How can a small helical protein cover a surface that mixes oily aromatic rings with charged groups and exposed backbone? That is the problem posed by this site on the transcriptional regulator WhiB, where tryptophans, phenylalanines and acidic residues are spread across helices and loops. Every structure and binding outcome here is a computer prediction, not a measurement.

Target sequence: MDWRDRGLCLREDPDLFFPIGSVSSGQVVVQTDEAKSVCRRCPVTEQCLAWAVLAGPVEGIWGGTTEGERRAARRRAVRRRTTAGTAA

Starting minibinder: SRVAKIRKRLAHQQESLRLGKQLAAEVRREDPDSPAGKEFLAIQAAMAEFLRRGIAKTERLLAESQ

Folding the sequences together gives this model.
């Protein structure tokens, strides 16, 4: 149960973290910024991000990041070393 | 095309849940007893619960989009 107290997103509406619509629309941009703000306050944001990167191409805003941002991070990590290749 | 976007979200959320469970199974085989392994499994359980809530909402949105 510690994770429910530590993971602030678990107290939020899941829709906040899975926007539907164009990533360039004003509504999606505002919603994404709000979700990132929650993650910024979250004491486990690093662990949440690590999970999202290691699990593979997971959808949604996790650890203050979008899937596109995580894809870029995985590509950098793979280039530095053969990062755990089981992300798929 | 709103329905198509909702269906894509659902499929991606379901795949995300599957990938997380698969990674958790690997951690249980390789490193179940270390503090790091135990913490990862707790994180995975919390994230899976959140994903399941998100999947349920997406399924509801899809049903409403007919």
């Amino acid at each position: 149960m510690d994770w429910r107290d530590r993971g602030l997103c678990l107290r939020e509406d899941p829709d906040l973290f899975f926007p539907i619509g164009s990533v360039s629309s004003g509504q999606v941009v505002v919603q994404t910024d709000e979700a990132k703000s929650v993650c910024r306050r979250c004491p486990v944001t690093e662990q949440c991000l690590a999970w999202a990167v290691l699990a593979g191409p997971v959808e949604g805003i996790w650890g203050g990041t979008t899937e596109g941002e995580r894809r870029a991070a995985r590509r950098r990590a793979v280039r530095r070393r053969t990062t755990a290749g089981t992300a798929a | 095309s709103r329905v198509a976007k909702i269906r894509k979200r659902l499929a991606h959320q379901q795949e995300s849940l599957r990938l997380g469970k698969q990674l958790a199974a690997e951690v249980r085989r390789e490193d179940p007893d270390s503090p790091a392994g135990k913490e990862f499994l707790a994180i995975q359980a919390a994230m899976a619960e959140f994903l399941r809530r998100g999947i349920a909402k997406t399924e509801r949105l899809l049903a409403e989009s007919q």

The binder presents two helices to the target. Each variant is made from, and compared with, the best design so far, called the incumbent.

Problem. Would the S16I, E39I variant bind WhiB more weakly than the incumbent, or more strongly?

Solution. Far more weakly, by prediction. In helix 1, binder Ser16 lies against target Val58 and hydrogen-bonds to the Glu59 backbone; in helix 2, binder Glu39 meets target Trp3. The variant cannot be placed reliably. Branched isoleucine may fit poorly at either position, but the effects cannot be separated.

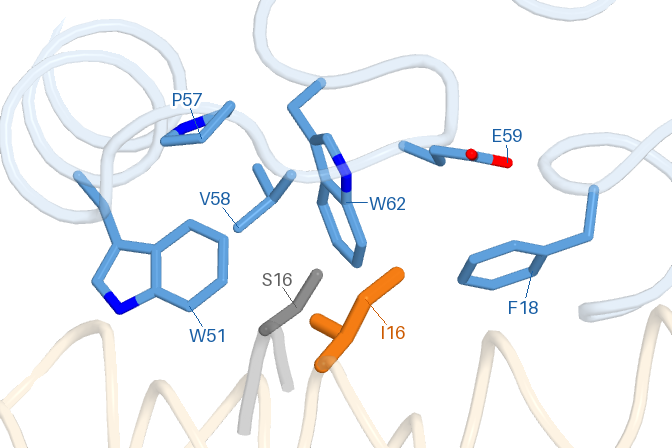
S16I near target Val58 and Glu59, with the old side chain gray, the new one orange and target residues blue. These views use one predicted model apiece and draw its polar contacts as dashes; some don't hold up in repeat predictions, and the text doesn't count them.

Problem. How would E39V change the binder's engagement with the target?

Solution. It weakens predicted engagement. No dependable structure shows what becomes of the contact with target Trp3. Valine is shorter than glutamate and branches next to the backbone, so it may reach less far and suit the helix less well.

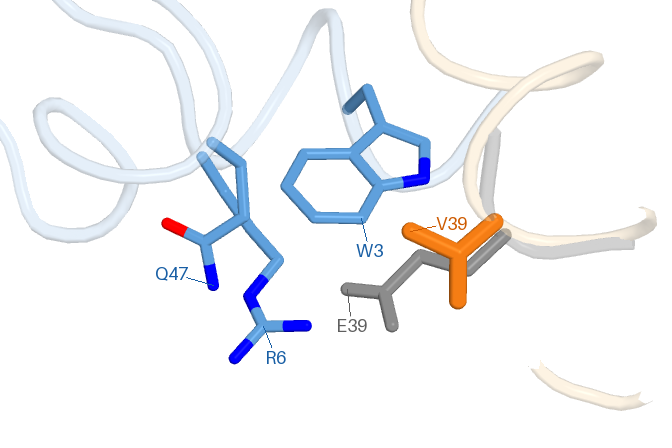
E39V beside target Trp3, Arg6 and Gln47.

Problem. Is the I43N variant going to bind the target worse?

Solution. Yes, far worse in the model. Binder Ile43, in helix 2, nestles among target Trp3, Gln47 and Trp51. The variant's geometry is uncertain, but an amide is probably costly here: it would shed water without gaining good hydrogen bonds from the faces of the rings.

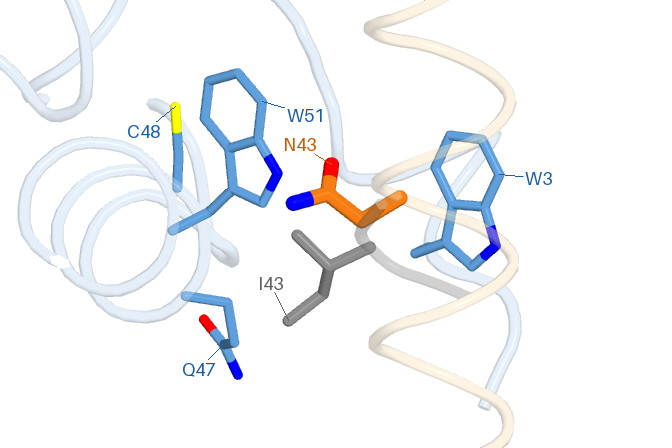
I43N among target Trp3, Gln47 and Trp51.

Problem. Which direction does affinity move with I43V and R53A?

Solution. Downward, as computed, with no trustworthy pose. Valine offers less carbon to target Trp3 and Trp51, while alanine cannot make the hydrogen bonds from binder Arg53, in helix 2, to the backbone of target Leu10 and Glu12. Either loss could be responsible.

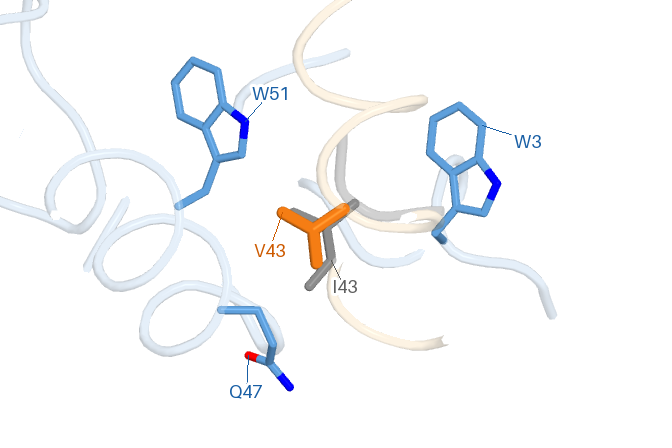
I43V with target Trp3, Gln47 and Trp51.

Problem. Would the F40V, I43L variant bind more weakly or more strongly?

Solution. Probably neither; the predictions are roughly equal, and the incumbent stays. Binder Leu43 keeps isoleucine's partners, target Trp3, Gln47 and Trp51, suggesting that a hydrocarbon of equal size serves. Binder Phe40 rests on target Trp51, whereas Val40 only grazes Leu54, so that ring appears dispensable in this pairing.

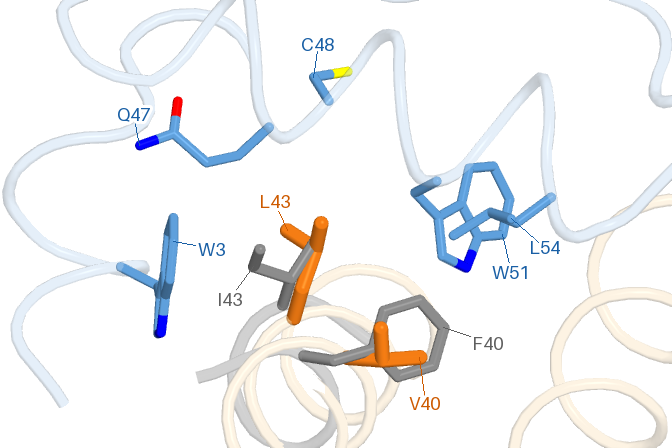
I43L and F40V near target Trp3, Trp51 and Leu54.

Problem. How would Q22M with F50Y change engagement?

Solution. The pair is predicted to weaken it. Binder Gln22 has no lasting target contact, but Phe50, in helix 2, sits among target Cys9, Leu10, Pro14, Phe17, Phe18 and Trp62. Tyrosine's hydroxyl may be unwelcome in this largely nonpolar pocket, though the second mutation and an unresolved pose leave that open.

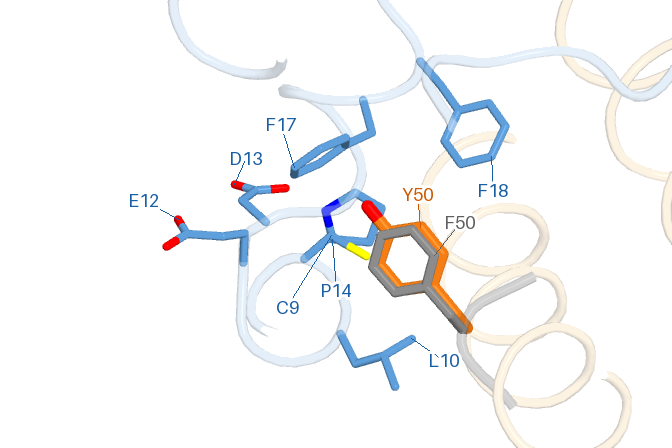
F50Y among target Leu10, Pro14, Phe17 and Phe18.

Problem. Is the L23F, M47I variant going to bind worse?

Solution. No, it is expected to bind better, and both mutations are carried forward. In helix 1, binder Leu23 touches target Leu54 and Ala55, while Phe23 here touches Leu54. In helix 2, Ile47 retains methionine's contacts with target Trp51 and Trp62. Nearby, binder Ile43 gains target Val44 and Cys48, although binder Ser16 loses its hydrogen bond and Glu49 its salt bridge to target Arg4. Improved packing may outweigh those losses, but neither mutation can be credited alone.

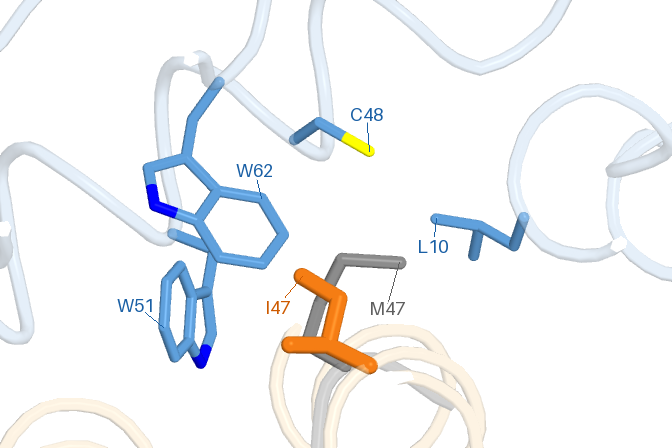
M47I beside target Trp51 and Trp62.

Problem. Which way does affinity move with F50W and L51I?

Solution. Sharply downward, in the prediction. Binder Trp50 keeps phenylalanine's pocket and adds hydrogen bonds to the backbone of target Cys9 and Glu12. However, binder Ile51 holds target Trp62 without leucine's contact to Phe18, and binder Ile43 loses target Val44 and Cys48. The larger ring or the altered branching may shift helix 2; extra hydrogen bonds do not guarantee a better fit.

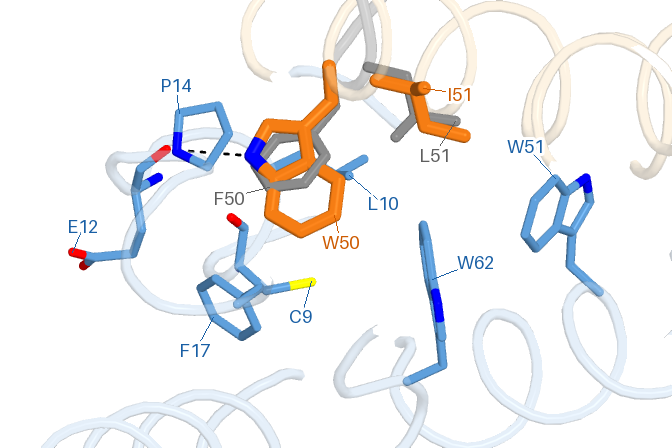
F50W and L51I with target Cys9, Glu12, Phe17 and Trp62.

Problem. Would R9Y make binding weaker or stronger?

Solution. Much weaker, according to the model, which finds no reliable pose. Binder Arg9, in helix 1, forms a salt bridge with target Asp15, hydrogen-bonds to the Phe18 backbone and lies along Phe18 and Ile20. Neutral, rigid tyrosine probably cannot reproduce this combination of charge and reach.

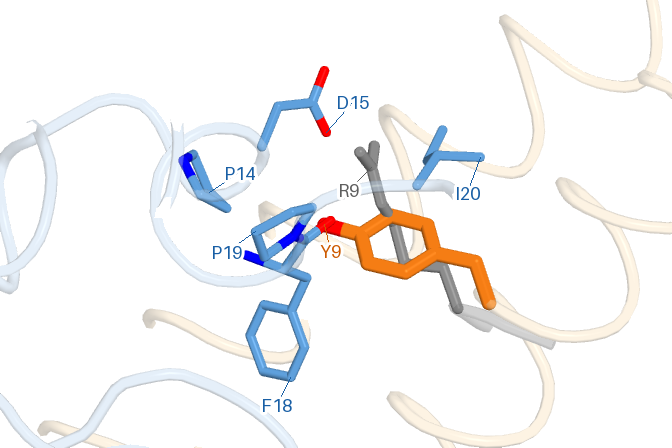
R9Y near target Asp15, Phe18 and Ile20.

Problem. What would S16A with E39M do to engagement?

Solution. Predicted engagement is about unchanged, so neither mutation is kept from this variant. Binder Ala16 meets target Val58 as serine does. Binder Glu39, which in the incumbent hydrogen-bonds to target Gln47, gives way to a methionine touching Gln47 and Trp3. The added nonpolar contact may simply offset the lost polar one.

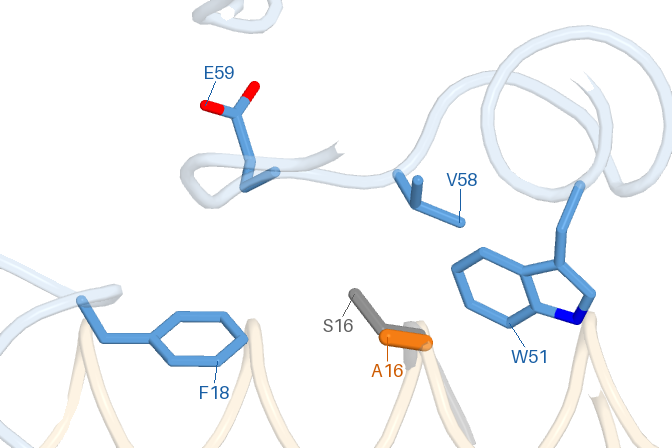
S16A beside target Val58 and Glu59.

Problem. Is the G20W, L51M variant going to bind worse?

Solution. Yes, far worse by prediction, and its placement is uncertain. Binder Gly20, in helix 1, just brushes target Trp51 and Ala55, so tryptophan may find no room. Methionine could also disturb the fit of binder Leu51 against target Phe18 and Trp62.

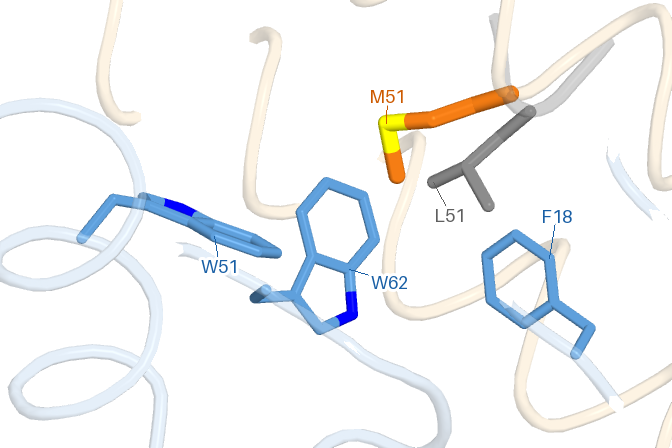
L51M with target Phe18, Trp51 and Trp62.

Problem. In which direction do S16A and E26R move affinity?

Solution. Upward, as modelled, and this variant becomes the incumbent. Binder position 16 still touches target Val58, and neither glutamate nor arginine at binder position 26, in helix 1, makes a persistent contact. The contacts do not explain the gain, and neither mutation is tested alone.

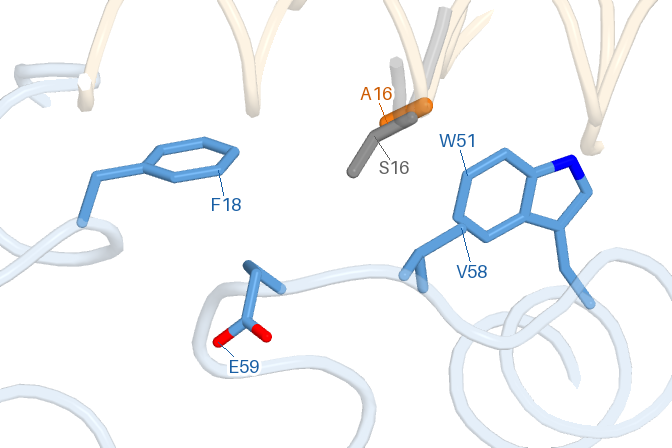
S16A near target Phe18, Trp51 and Val58.

Problem. Would the K5R, I43F variant bind more weakly or more strongly?

Solution. More weakly, the model suggests. In helix 1, binder Arg5 touches target Ile20 just as lysine does. Binder Phe43 adds target Trp3 and Leu10 to isoleucine's partners, while binder Glu39 loses target Gln47. The ring may be too bulky to sit comfortably, though K5R could contribute.

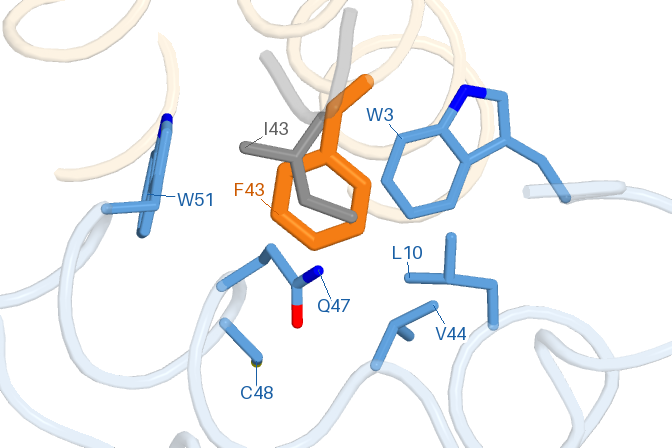
I43F among target Trp3, Leu10, Gln47 and Trp51.

Problem. How would T58Q change engagement?

Solution. It greatly strengthens predicted engagement and joins the incumbent. Binder Thr58, in helix 2, has no stable partner, whereas Gln58 hydrogen-bonds to target Asp15. The longer side chain presumably brings its amide within reach of the carboxylate. Binder Lys8 also gains a contact with target Ile20.

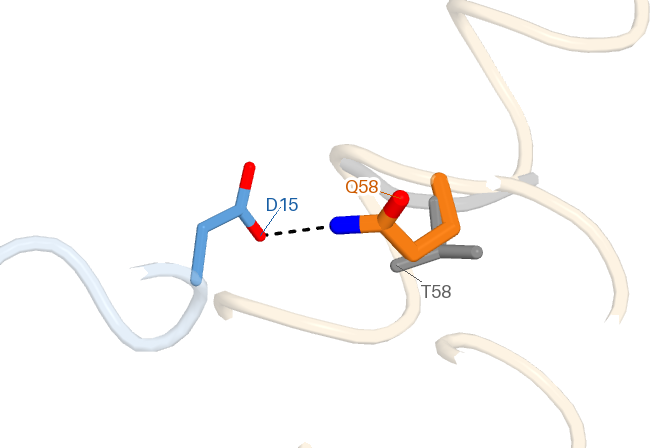
T58Q beside target Asp15.

Problem. Is the G54V variant going to bind worse?

Solution. Yes, computed binding is far worse. Binder Gly54, in helix 2, skims target Pro14. Valine presses against that proline, but binder His12 loses target Phe18, and binder Ile43 loses target Val44 and Cys48. The added bulk probably acts as a wedge, loosening contacts farther away.

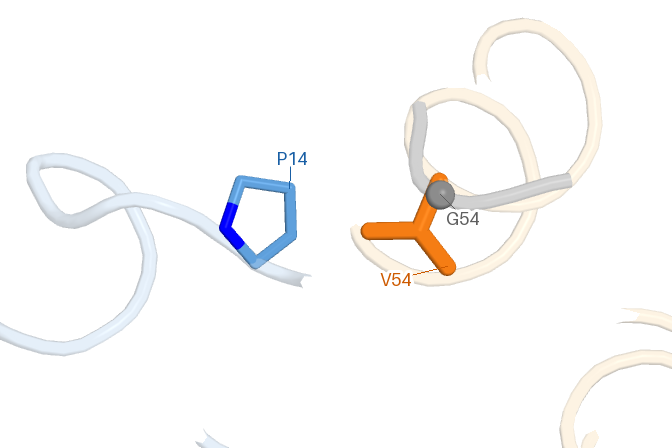
G54V beside target Pro14.

Problem. Where does affinity go with F23L and K57E?

Solution. Steeply downward, by prediction. Binder Leu23 keeps the contacts that Phe23 now has with target Leu54 and Ala55. Binder Lys57, in helix 2, forms salt bridges with target Asp13 and Asp15, while Glu57 holds on to nothing. Placing an acid opposite acids is the likelier cause, although it is not isolated.

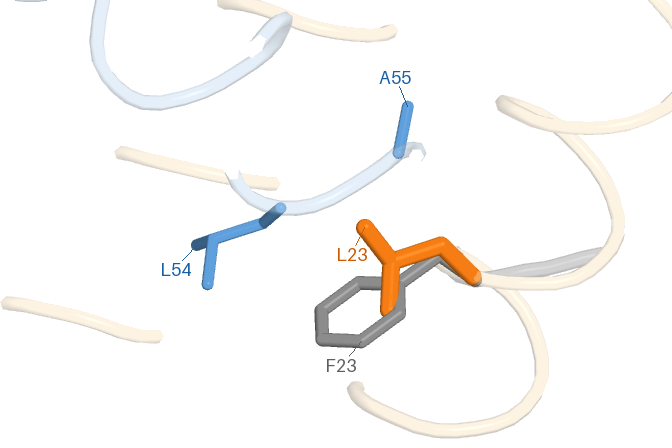
F23L with target Leu54 and Ala55.

Problem. Would A46E with F50M give weaker or stronger binding?

Solution. Weaker binding is expected. Binder position 46, in helix 2, only grazes the target with either side chain. Binder Met50 keeps target Leu10, Pro14 and Trp62 but loses Phe17. A flexible chain may fill this pocket less well than a flat ring, though the new charge could also matter.

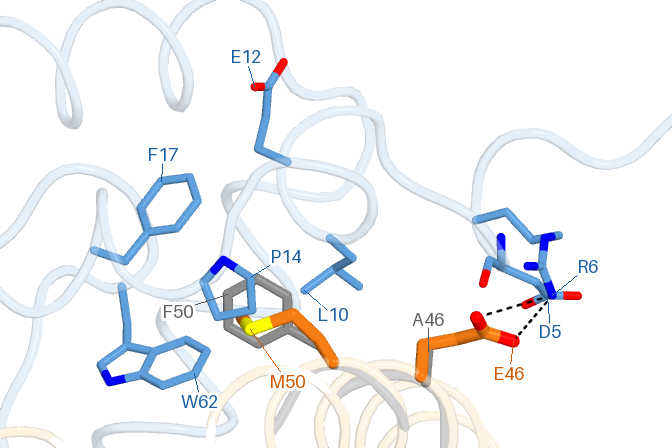
F50M and A46E near target Leu10, Pro14, Phe17 and Trp62.

Problem. How would I47P alter engagement?

Solution. It weakens modelled engagement, so isoleucine stays. Binder Pro47 retains target Trp51 and Trp62 but loses Leu10. Despite some new contacts elsewhere, binder Ile43 loses target Val44 and Cys48, and binder Phe23 loses target Ala55. Proline lacks a backbone hydrogen-bond donor and may distort helix 2.

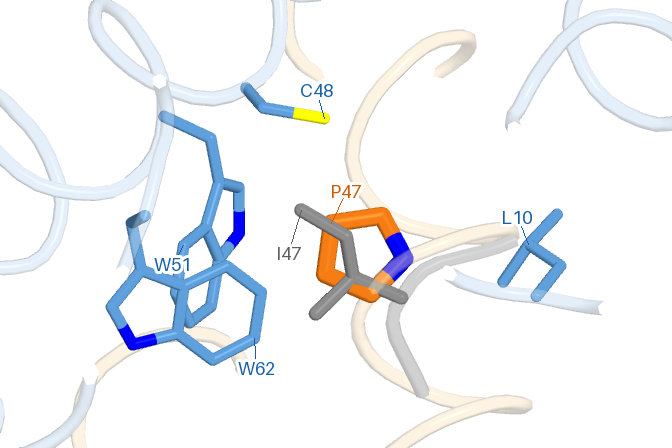
I47P among target Leu10, Trp51 and Trp62.

The best design overall carries S16A, L23F, E26R, M47I and T58Q. Its interface is confidently modelled, and it is predicted to bind far better than the start.

Final sequence: SRVAKIRKRLAHQQEALRLGKQFAARVRREDPDSPAGKEFLAIQAAIAEFLRRGIAKQERLLAESQ

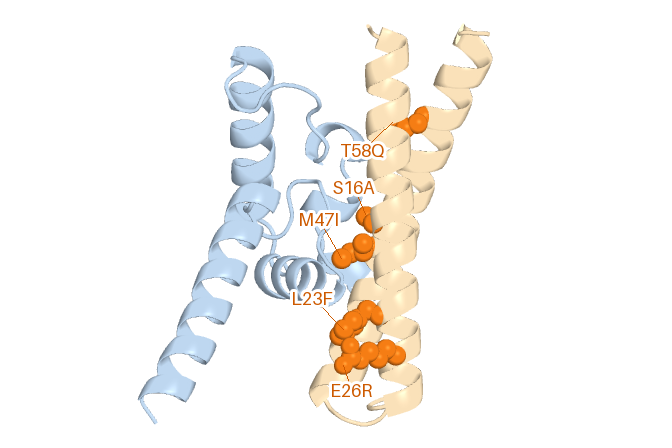
The whole final complex, with the target pale blue, the binder pale orange and side chains that differ from the start as orange spheres.

For this target, the predictions favor a closely fitted nonpolar face on binder helix 2. It has isoleucine or leucine at 43 against target Trp3 and Trp51, isoleucine at 47 against target Trp51 and Trp62, phenylalanine at 50 in the pocket of target Leu10, Pro14, Phe17 and Trp62, and leucine at 51 beside target Phe18. Helix 1 adds a hydrophobic residue at 23 over target Leu54.

Around the target's acidic loop, they favor positive charges and hydrogen-bond donors: binder Arg9 and Arg53 toward exposed backbone, Lys57 toward target Asp13 and Asp15, and Gln58 toward target Asp15. Small residues are preferred at binder positions 16, 20 and 54, where the chains approach closely.

Single mutations argue against tyrosine at binder position 9, valine at 39 or 54, asparagine at 43 and proline at 47. Paired mutations add more tentative warnings against bulk at 16 or 20, a ring at 43, replacing Phe50, and a negative charge at 57.